The binder in this example covers one face of the addiction module toxin RelE from an unclassified Chloroflexota bacterium: a mostly helical surface with a strand along its edge, where charged and hydrophobic side chains are mixed. All the structures and effects below are computational predictions judged at the binding interface, and none has been measured.

The target sequence is: MSYNIKISRKAEKEIAHLPSKIRRQVVEKILSLENNPYSQDIKQLKGEKDAYRVDSGEYRILFYLDNQVKEVTIFRVKHRRDVYRNL

The starting binder, a 92-residue minibinder, is: QIAEEIIKVLKKFADKNKKKNDVDYDEDGGFYVFVFRFDDDDDDDDDDYVFIFISPKGSVRIIVSEDSNNKKLQEFLKKLKKAIELVKKKEQ

Structure prediction before any mutation:
Amino acid sequence: MSYNIKISRKAEKEIAHLPSKIRRQVVEKILSLENNPYSQDIKQLKGEKDAYRVDSGEYRILFYLDNQVKEVTIFRVKHRRDVYRNL
Amino acid sequence: QIAEEIIKVLKKFADKNKKKNDVDYDEDGGFYVFVFRFDDDDDDDDDDYVFIFISPKGSVRIIVSEDSNNKKLQEFLKKLKKAIELVKKKEQ
């Protein structure tokens, strides 16, 4: 009844380069999606039906959700501040 | 406990693979995250990773880079699976 977690190569690199404490918190959040993504505080991305985000502290985890095969694909892990760098 | 023995094995693997910052791990509250990086050439975007997550309850989860053909990664996985099986046999 659980979802399979896949991590894209770009997201793998982003996670691997996080400070270790932050990386642990991000991984805990990613694993929480395994049981039921909808029980988490996820938000759908604008303009994408299958793309979502969930936050871990100051970091935003972006993923695709495929309910037919019960699969979560993490495709980005970004610091929220990066969204405001050129504002 | 089985989780404790697996953690010891993973720490030994991490110590053996410290070259080029290819490995890191973190622990808090009994949750471990191990990251092993496998580099085919000195370029960047084709690195392969193995993430190993151990929960406080002792469950072990392994996530491997999609479509990896890295021989060092495959050898690592083979050794890791063998070590885990040996730990399970000691439980009996």

Each candidate is built on the current lead and compared with it. Changes are always in the binder, and I mark the other chain's residues as the target's.

The first candidate is D24E+D46Y+D47Y, lengthening an acid in the first strand and making two loop acids aromatic. The starting binder has no reliably predicted placement, so the old residues have no known partners. Against the current lead, this set is predicted to leave a poorer binder. It finds no reliable placement either, so contacts can't explain the result.

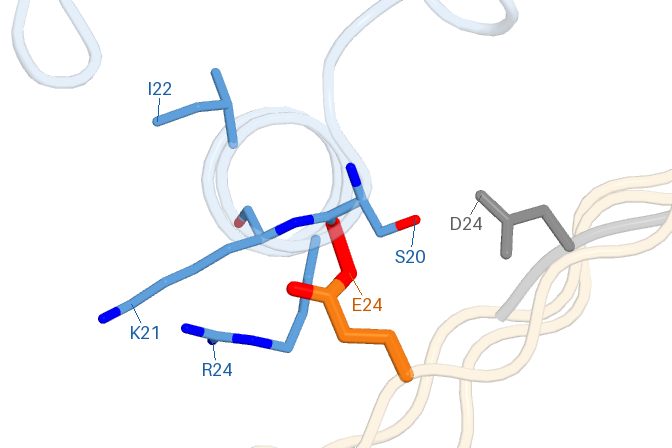
D24E near target S20, K21, I22 and R24, with the old binder laid onto the new pose; old side chains are gray, new ones orange and target residues blue. Only one of the repeated predictions is pictured each time, with dashes for its possible hydrogen bonds; the description keeps to bonds found in a majority of the models.

Next is D28E+F51Y+I63L, conservative swaps in a loop and the third and fourth strands, again with no known partners. As a result, predicted affinity decreases. The binder still doesn't settle on the target, and the starting sequence stays.

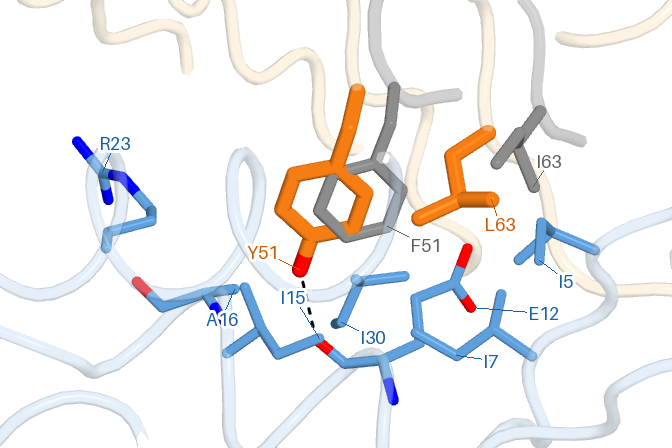
F51Y and I63L with target I7, E12, I15, A16 and nearby residues.

Y25D+V35E replaces an aromatic in the first strand and a valine in the second with acids; neither old residue has an assigned contact. What happens to modelled binding is that it goes down. Acids might seem to suit a target rich in arginine and lysine, but no dependable complex appears.

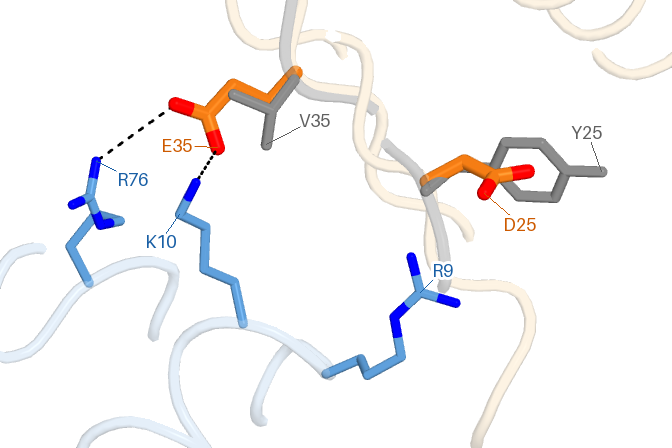
V35E and Y25D near target R9, K10 and R76, with the old binder laid onto the new pose.

D44Y+F51W+S68W puts large aromatics into two loops and the third strand, still without old contacts to go on. Given these, the binder is predicted to bind the target worse. Its placement remains uncertain, so I can't offer a structural reason.

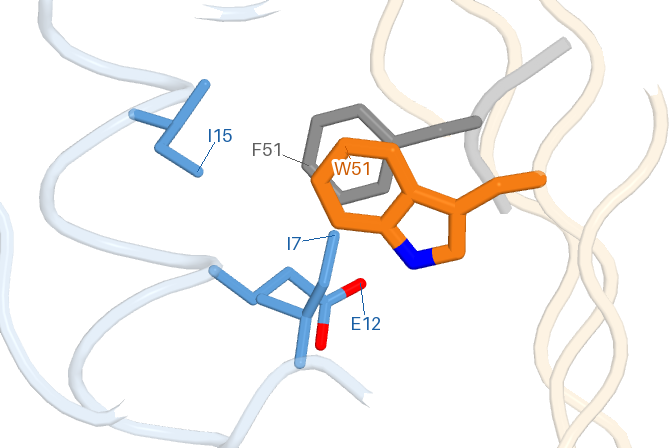
F51W with target I7, E12 and I15.

D28K+F31S+Y32M reverses a loop charge and removes two aromatics from the second strand, where no partners are established. Against the current lead, it is predicted to give a better binder, and it takes over. There is now a credible complex. Binder S31 hydrogen bonds to target E28, K28 rests against target R24 despite the like charge of target K21 nearby, and M32 has no lasting contact. A small hydroxyl plausibly suits that glutamate better than a phenyl ring, though no change can be credited alone.

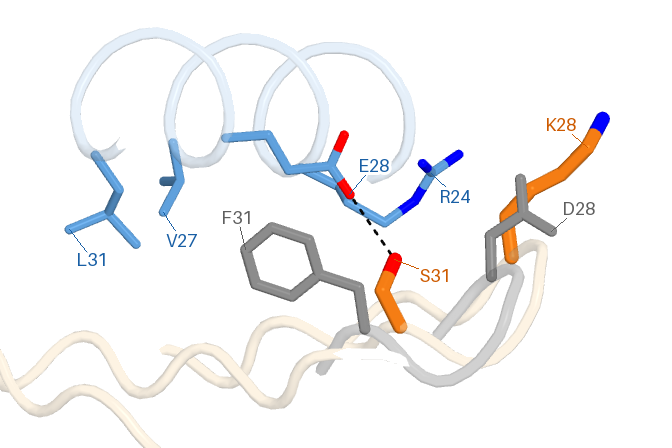
F31S and D28K with target R24, V27, E28 and L31.

Now consider D26W+S31N+F51Q. In the binder, D26 lies against target S20 and forms a salt bridge with target R24, S31 bonds to target E28, and F51 sits on target E12, I15 and A16. With these changes, predicted affinity falls sharply, and the placement becomes unreliable. Removing a charge pair and a hydrophobic contact while disturbing a hydrogen bond is probably too much at once.

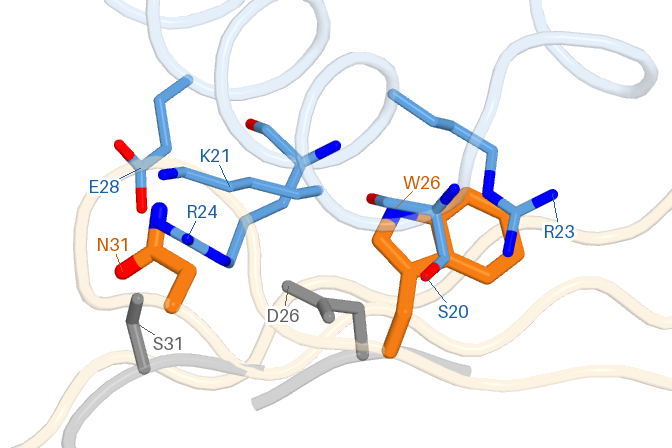
D26W and S31N near target S20, R24 and E28, with the variant laid onto the earlier design's pose.

D26H+R61H alters the acid paired with target R24 and a fourth-strand arginine that lies across target L31 to pair with target E34. Modelled binding goes down, and no trustworthy complex remains. Histidine is mostly neutral, so it likely replaces neither salt bridge.

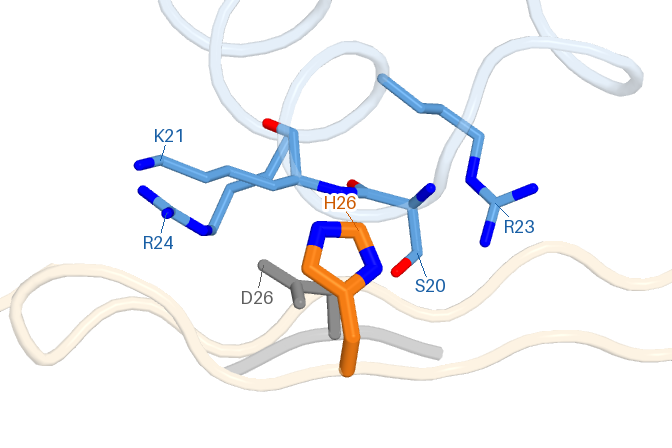
D26H near target S20, K21, R23 and R24, with the variant laid onto the earlier design's pose.

D24I+F51W+R61N changes the binder's salt-bridge partners for target R23 and E34, along with the ring over target E12, I15 and A16. Given this set, the binder is expected to bind far worse. The model can no longer place it with confidence. Lost charge pairs and a bulkier ring are both possible causes.

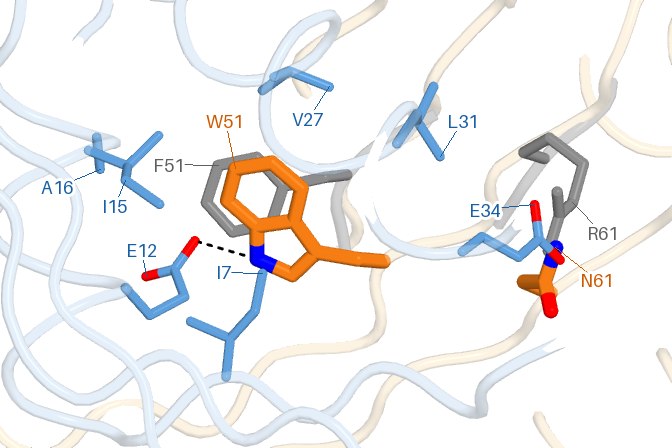
F51W and R61N with target E12, I15, A16, L31 and E34 among the residues drawn.

V33A trims a second-strand valine that touches target R24 and V27. Against the current lead, it is predicted to leave binding about unchanged, and the valine stays. Alanine keeps only the contact with target R24. Elsewhere, binder D26 picks up target K21, while hydrogen bonds to target R9, E12 and E28 drop out. Since shrinking it costs so little, valine seems to contribute only modestly.

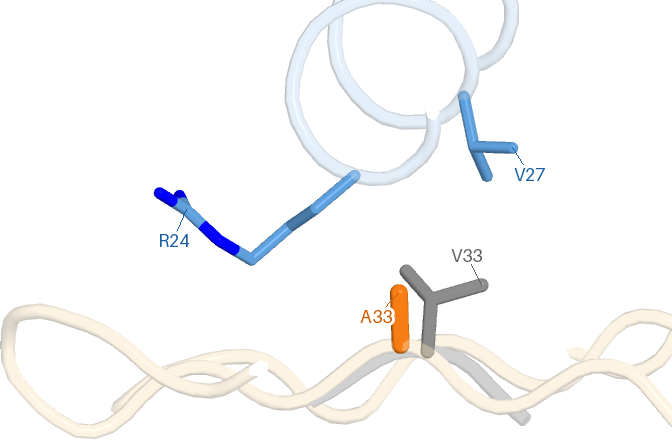
V33A with target R24 and V27.

Y25H+S31F changes a tyrosine that only grazes target S20 and R23, and the serine bonded to target E28. As a result, computed affinity drops steeply, with no convincing placement left. Phenylalanine cannot donate that hydrogen bond and was also present in the unplaced starting binder, so I suspect it, though the histidine isn't cleared.

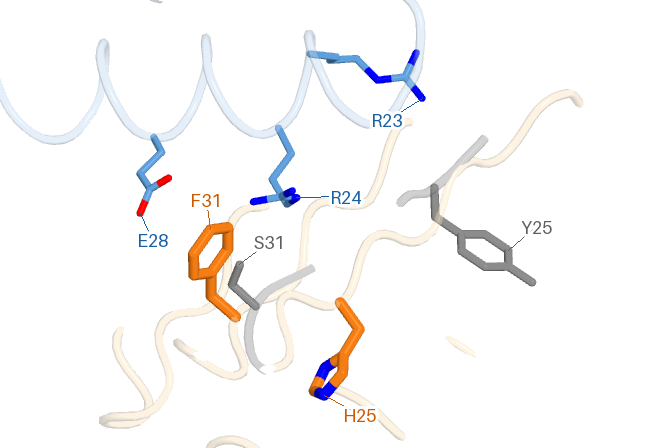
S31F and Y25H with target R23, R24 and E28.

D24S+F51R+E66D affects the acid paired with target R23, the ring on target E12, I15 and A16, and a loop glutamate with no consistent partner. Predicted binding goes a long way down, and the complex becomes uncertain. Arginine could in principle pair with target E12, but its charge is probably a poor match for target I15 and A16.

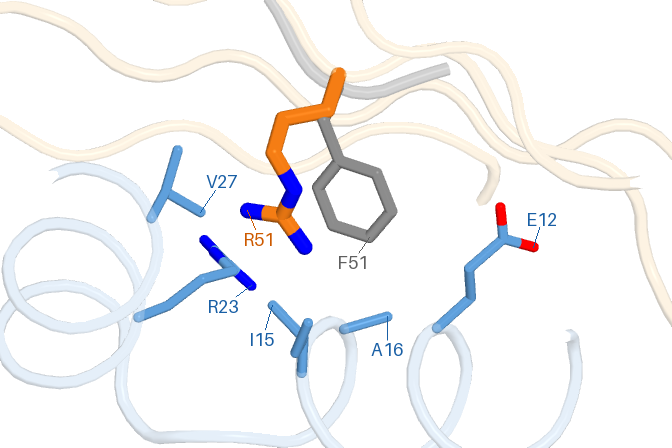
F51R near target E12, I15, A16, R23 and V27, with the variant laid onto the earlier design's pose.

V33L enlarges the valine on target R24 and V27. Given this one change, the binder is predicted to bind far better, and it becomes the current lead. Leucine keeps those contacts and also reaches target R23. Binder D22 gains a salt bridge to target R23, D24 settles against target S20 and R24, and K28 leaves target K21 and R24. Arginine has a hydrocarbon stem, and leucine apparently has the reach to nestle among these stems and the target valine, which alanine and valine lack.

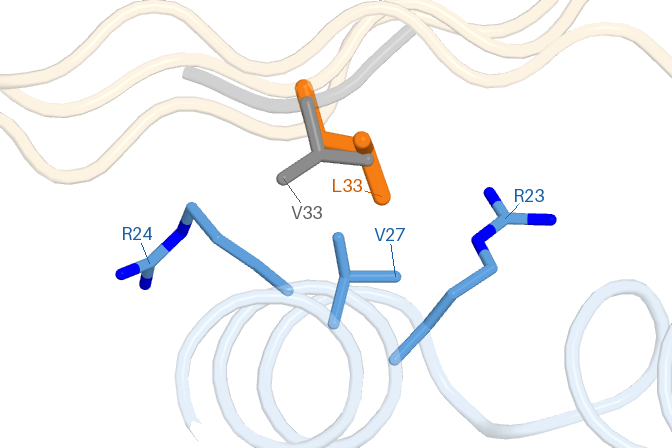
V33L with target R23, R24 and V27.

In R37K+I63L+V64Y, the old arginine has no regular partner, the isoleucine touches target I7 and L31, and the valine just brushes target E12. Against the current lead, this is predicted to make a better binder, and all three changes are kept. K37 stays out of contact, L63 retains target I7 but not L31, and Y64 only skims target I7 and E12. Binder S65 gains a hydrogen bond to the backbone of target I7, and F51 reaches target V27. The benefit may come from a subtle reseating, as the new side chains explain little directly.

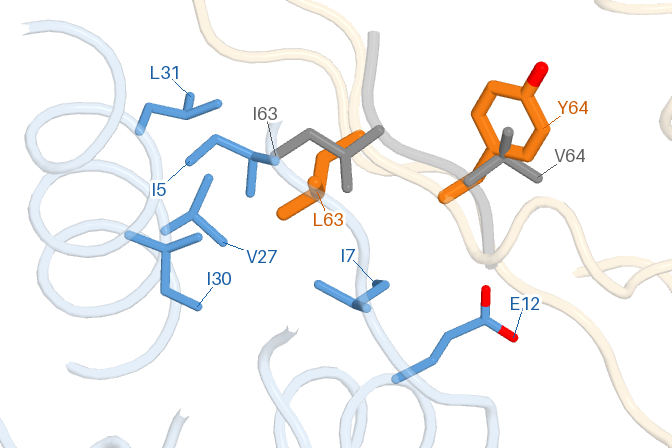
I63L and V64Y with target I7, E12, L31 and nearby residues.

D48V+F51R removes a third-strand acid that pairs with target R9 while sitting near the like-charged target E12, plus the ring now on target E12, I15, A16 and V27. As a result, predicted affinity decreases greatly, and no firm placement survives. Any relief of repulsion is presumably outweighed by losing the salt bridge and putting charge on a hydrophobic patch.

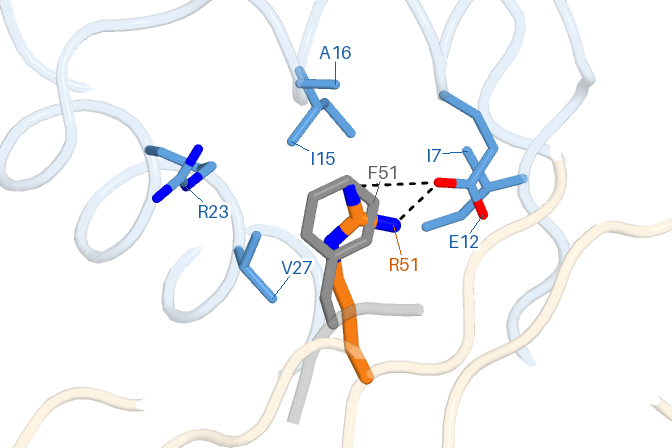
F51R with target I7, E12, I15, A16, R23 and V27.

Next comes V35W+Y49F+L63R. Binder V35 touches target R23, and L63 touches target I7. Y49 lies along target E12, K13 and A16, hydrogen bonding to target H17 and, through backbone, to target E12. Modelled binding goes far down. W35 spreads onto target I15 and A16, while F51 loses target E12 and I15. F49 lacks the tyrosine's hydrogen bonds, and R63 trades target I7 for a salt bridge with target E34. The tryptophan may be crowding F51 out, a reminder that new contacts can cost more useful ones.

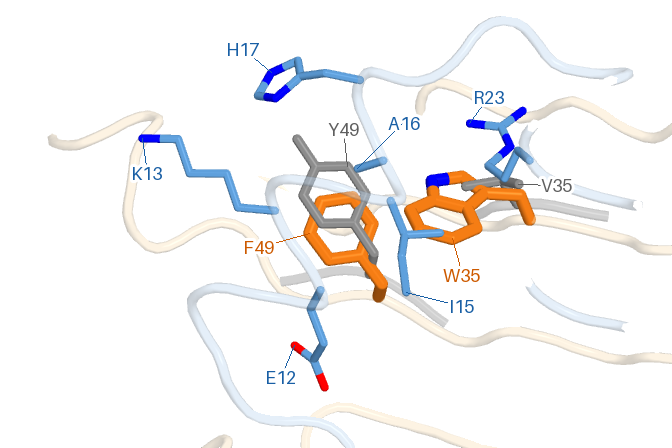
Y49F and V35W with target E12, K13, I15, A16, H17 and R23.

F51W+L63F enlarges the ring on target E12, I15, A16 and V27 and the leucine on target I7. With both, the binder is expected to bind much worse. Yet W51 hydrogen bonds to target E12 and reaches target R23 in place of V27, F63 adds target V27, and binder D24 switches from target R24 to R23. The contacts don't account for so large a loss; too much bulk on neighbouring strands is my guess.

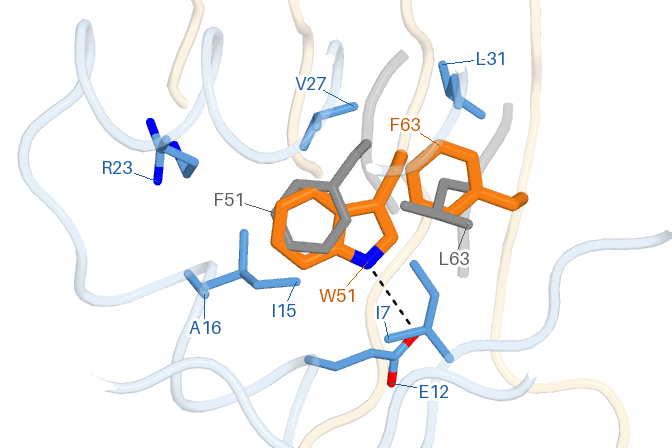
F51W and L63F with target I7, E12, I15, A16, R23, V27 and L31.

D24S alone removes an acid that now rests on target S20 and pairs with target R24. Against the current lead, it is predicted to bind about equally, so aspartate stays. Serine hydrogen bonds to target R23, and binder F51 gains target I7. This salt bridge looks dispensable, perhaps because other binder acids are close by. That also points to F51R as the likelier problem in D24S+F51R+E66D.

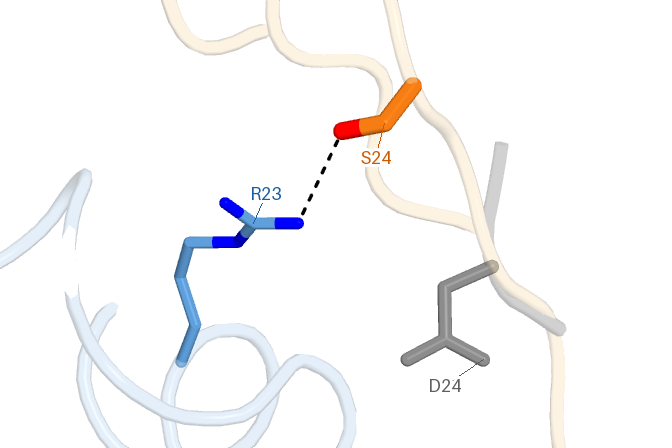
D24S with target R23, with the old binder laid onto the new pose.

M32W+Y49R+F51G changes a methionine at the fringe of target R24 and both third-strand aromatics, which together cover target E12, K13, I15, A16, H17 and V27. Predicted affinity decreases drastically, and the binder has no reliable position. Glycine leaves nothing to cover the hydrophobic patch, and arginine likely fits poorly beside target K13.

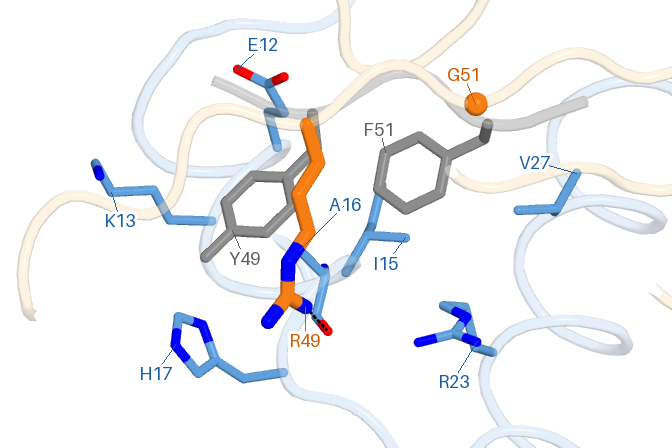
Y49R and F51G with target E12, K13, I15, A16, H17, R23 and V27.

F53Y+L73K adds a hydroxyl to a third-strand ring touching target E28 and L31, and a charge to a second-helix position with no stable contact. Predicted binding goes up, and both changes are kept. Y53 retains its contacts, adds target V27 and hydrogen bonds to target E28, while K73 forms a salt bridge with target E12. Binder S65 gains a bond to the backbone of target R9, although D24 loses its pairing with target R24 and F51 leaves target V27. Each change gives a target glutamate a partner, so either or both may help.

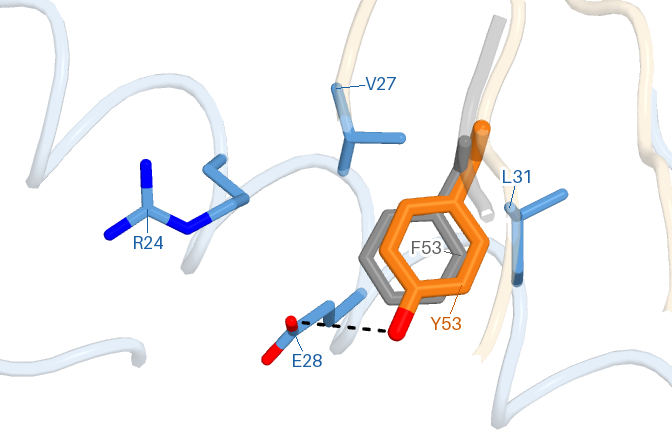
F53Y with target R24, V27, E28 and L31.

That last candidate is the best overall, carrying D28K+F31S+Y32M+V33L+R37K+F53Y+I63L+V64Y+L73K. Its interface is confidently modelled, and it is predicted to bind far better than the start.

Its sequence is: QIAEEIIKVLKKFADKNKKKNDVDYDEKGGSMLFVFKFDDDDDDDDDDYVFIYISPKGSVRILYSEDSNNKKKQEFLKKLKKAIELVKKKEQ

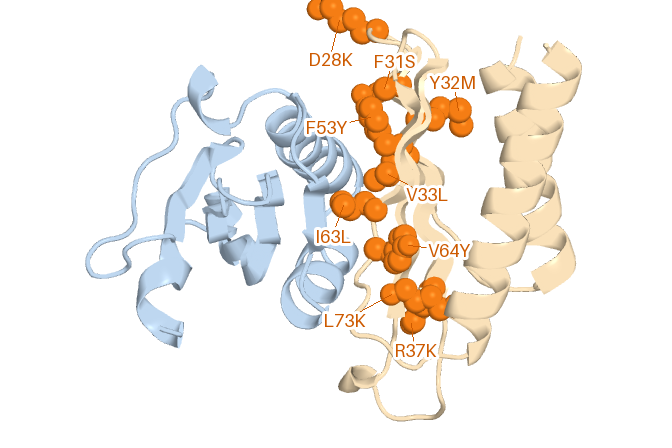
The final complex, with the target pale blue, the binder pale orange and side chains that differ from the start as orange spheres.

For this target, the predictions favor a sheet that lays well-fitted hydrophobic side chains against the helical face. The clearest case is leucine at binder position 33, on target R23, R24 and V27. They also favor binder F51 over target I15 and A16, Y49 reaching target H17, Y53 across target V27, E28 and L31, and L63 on target I7, V27 and I30, although these were only ever changed in combination.

Around that core, the predictions favor matched polar groups. Binder S31 and Y53 offer hydroxyls to target E28, and S65 bonds to the backbone of target I7 and R9. Binder R61 and K73 meet target E34 and E12, while D22 and D48 meet target R23 and R9. Binder D26 lies against target R24, and position 24 tolerated serine as well as aspartate.

The things to avoid, judging from the combinations predicted to lose, are replacing binder F51, adding bulk at positions 31, 35 or 63, putting arginine on the hydrophobic patches, and removing several charge pairs together.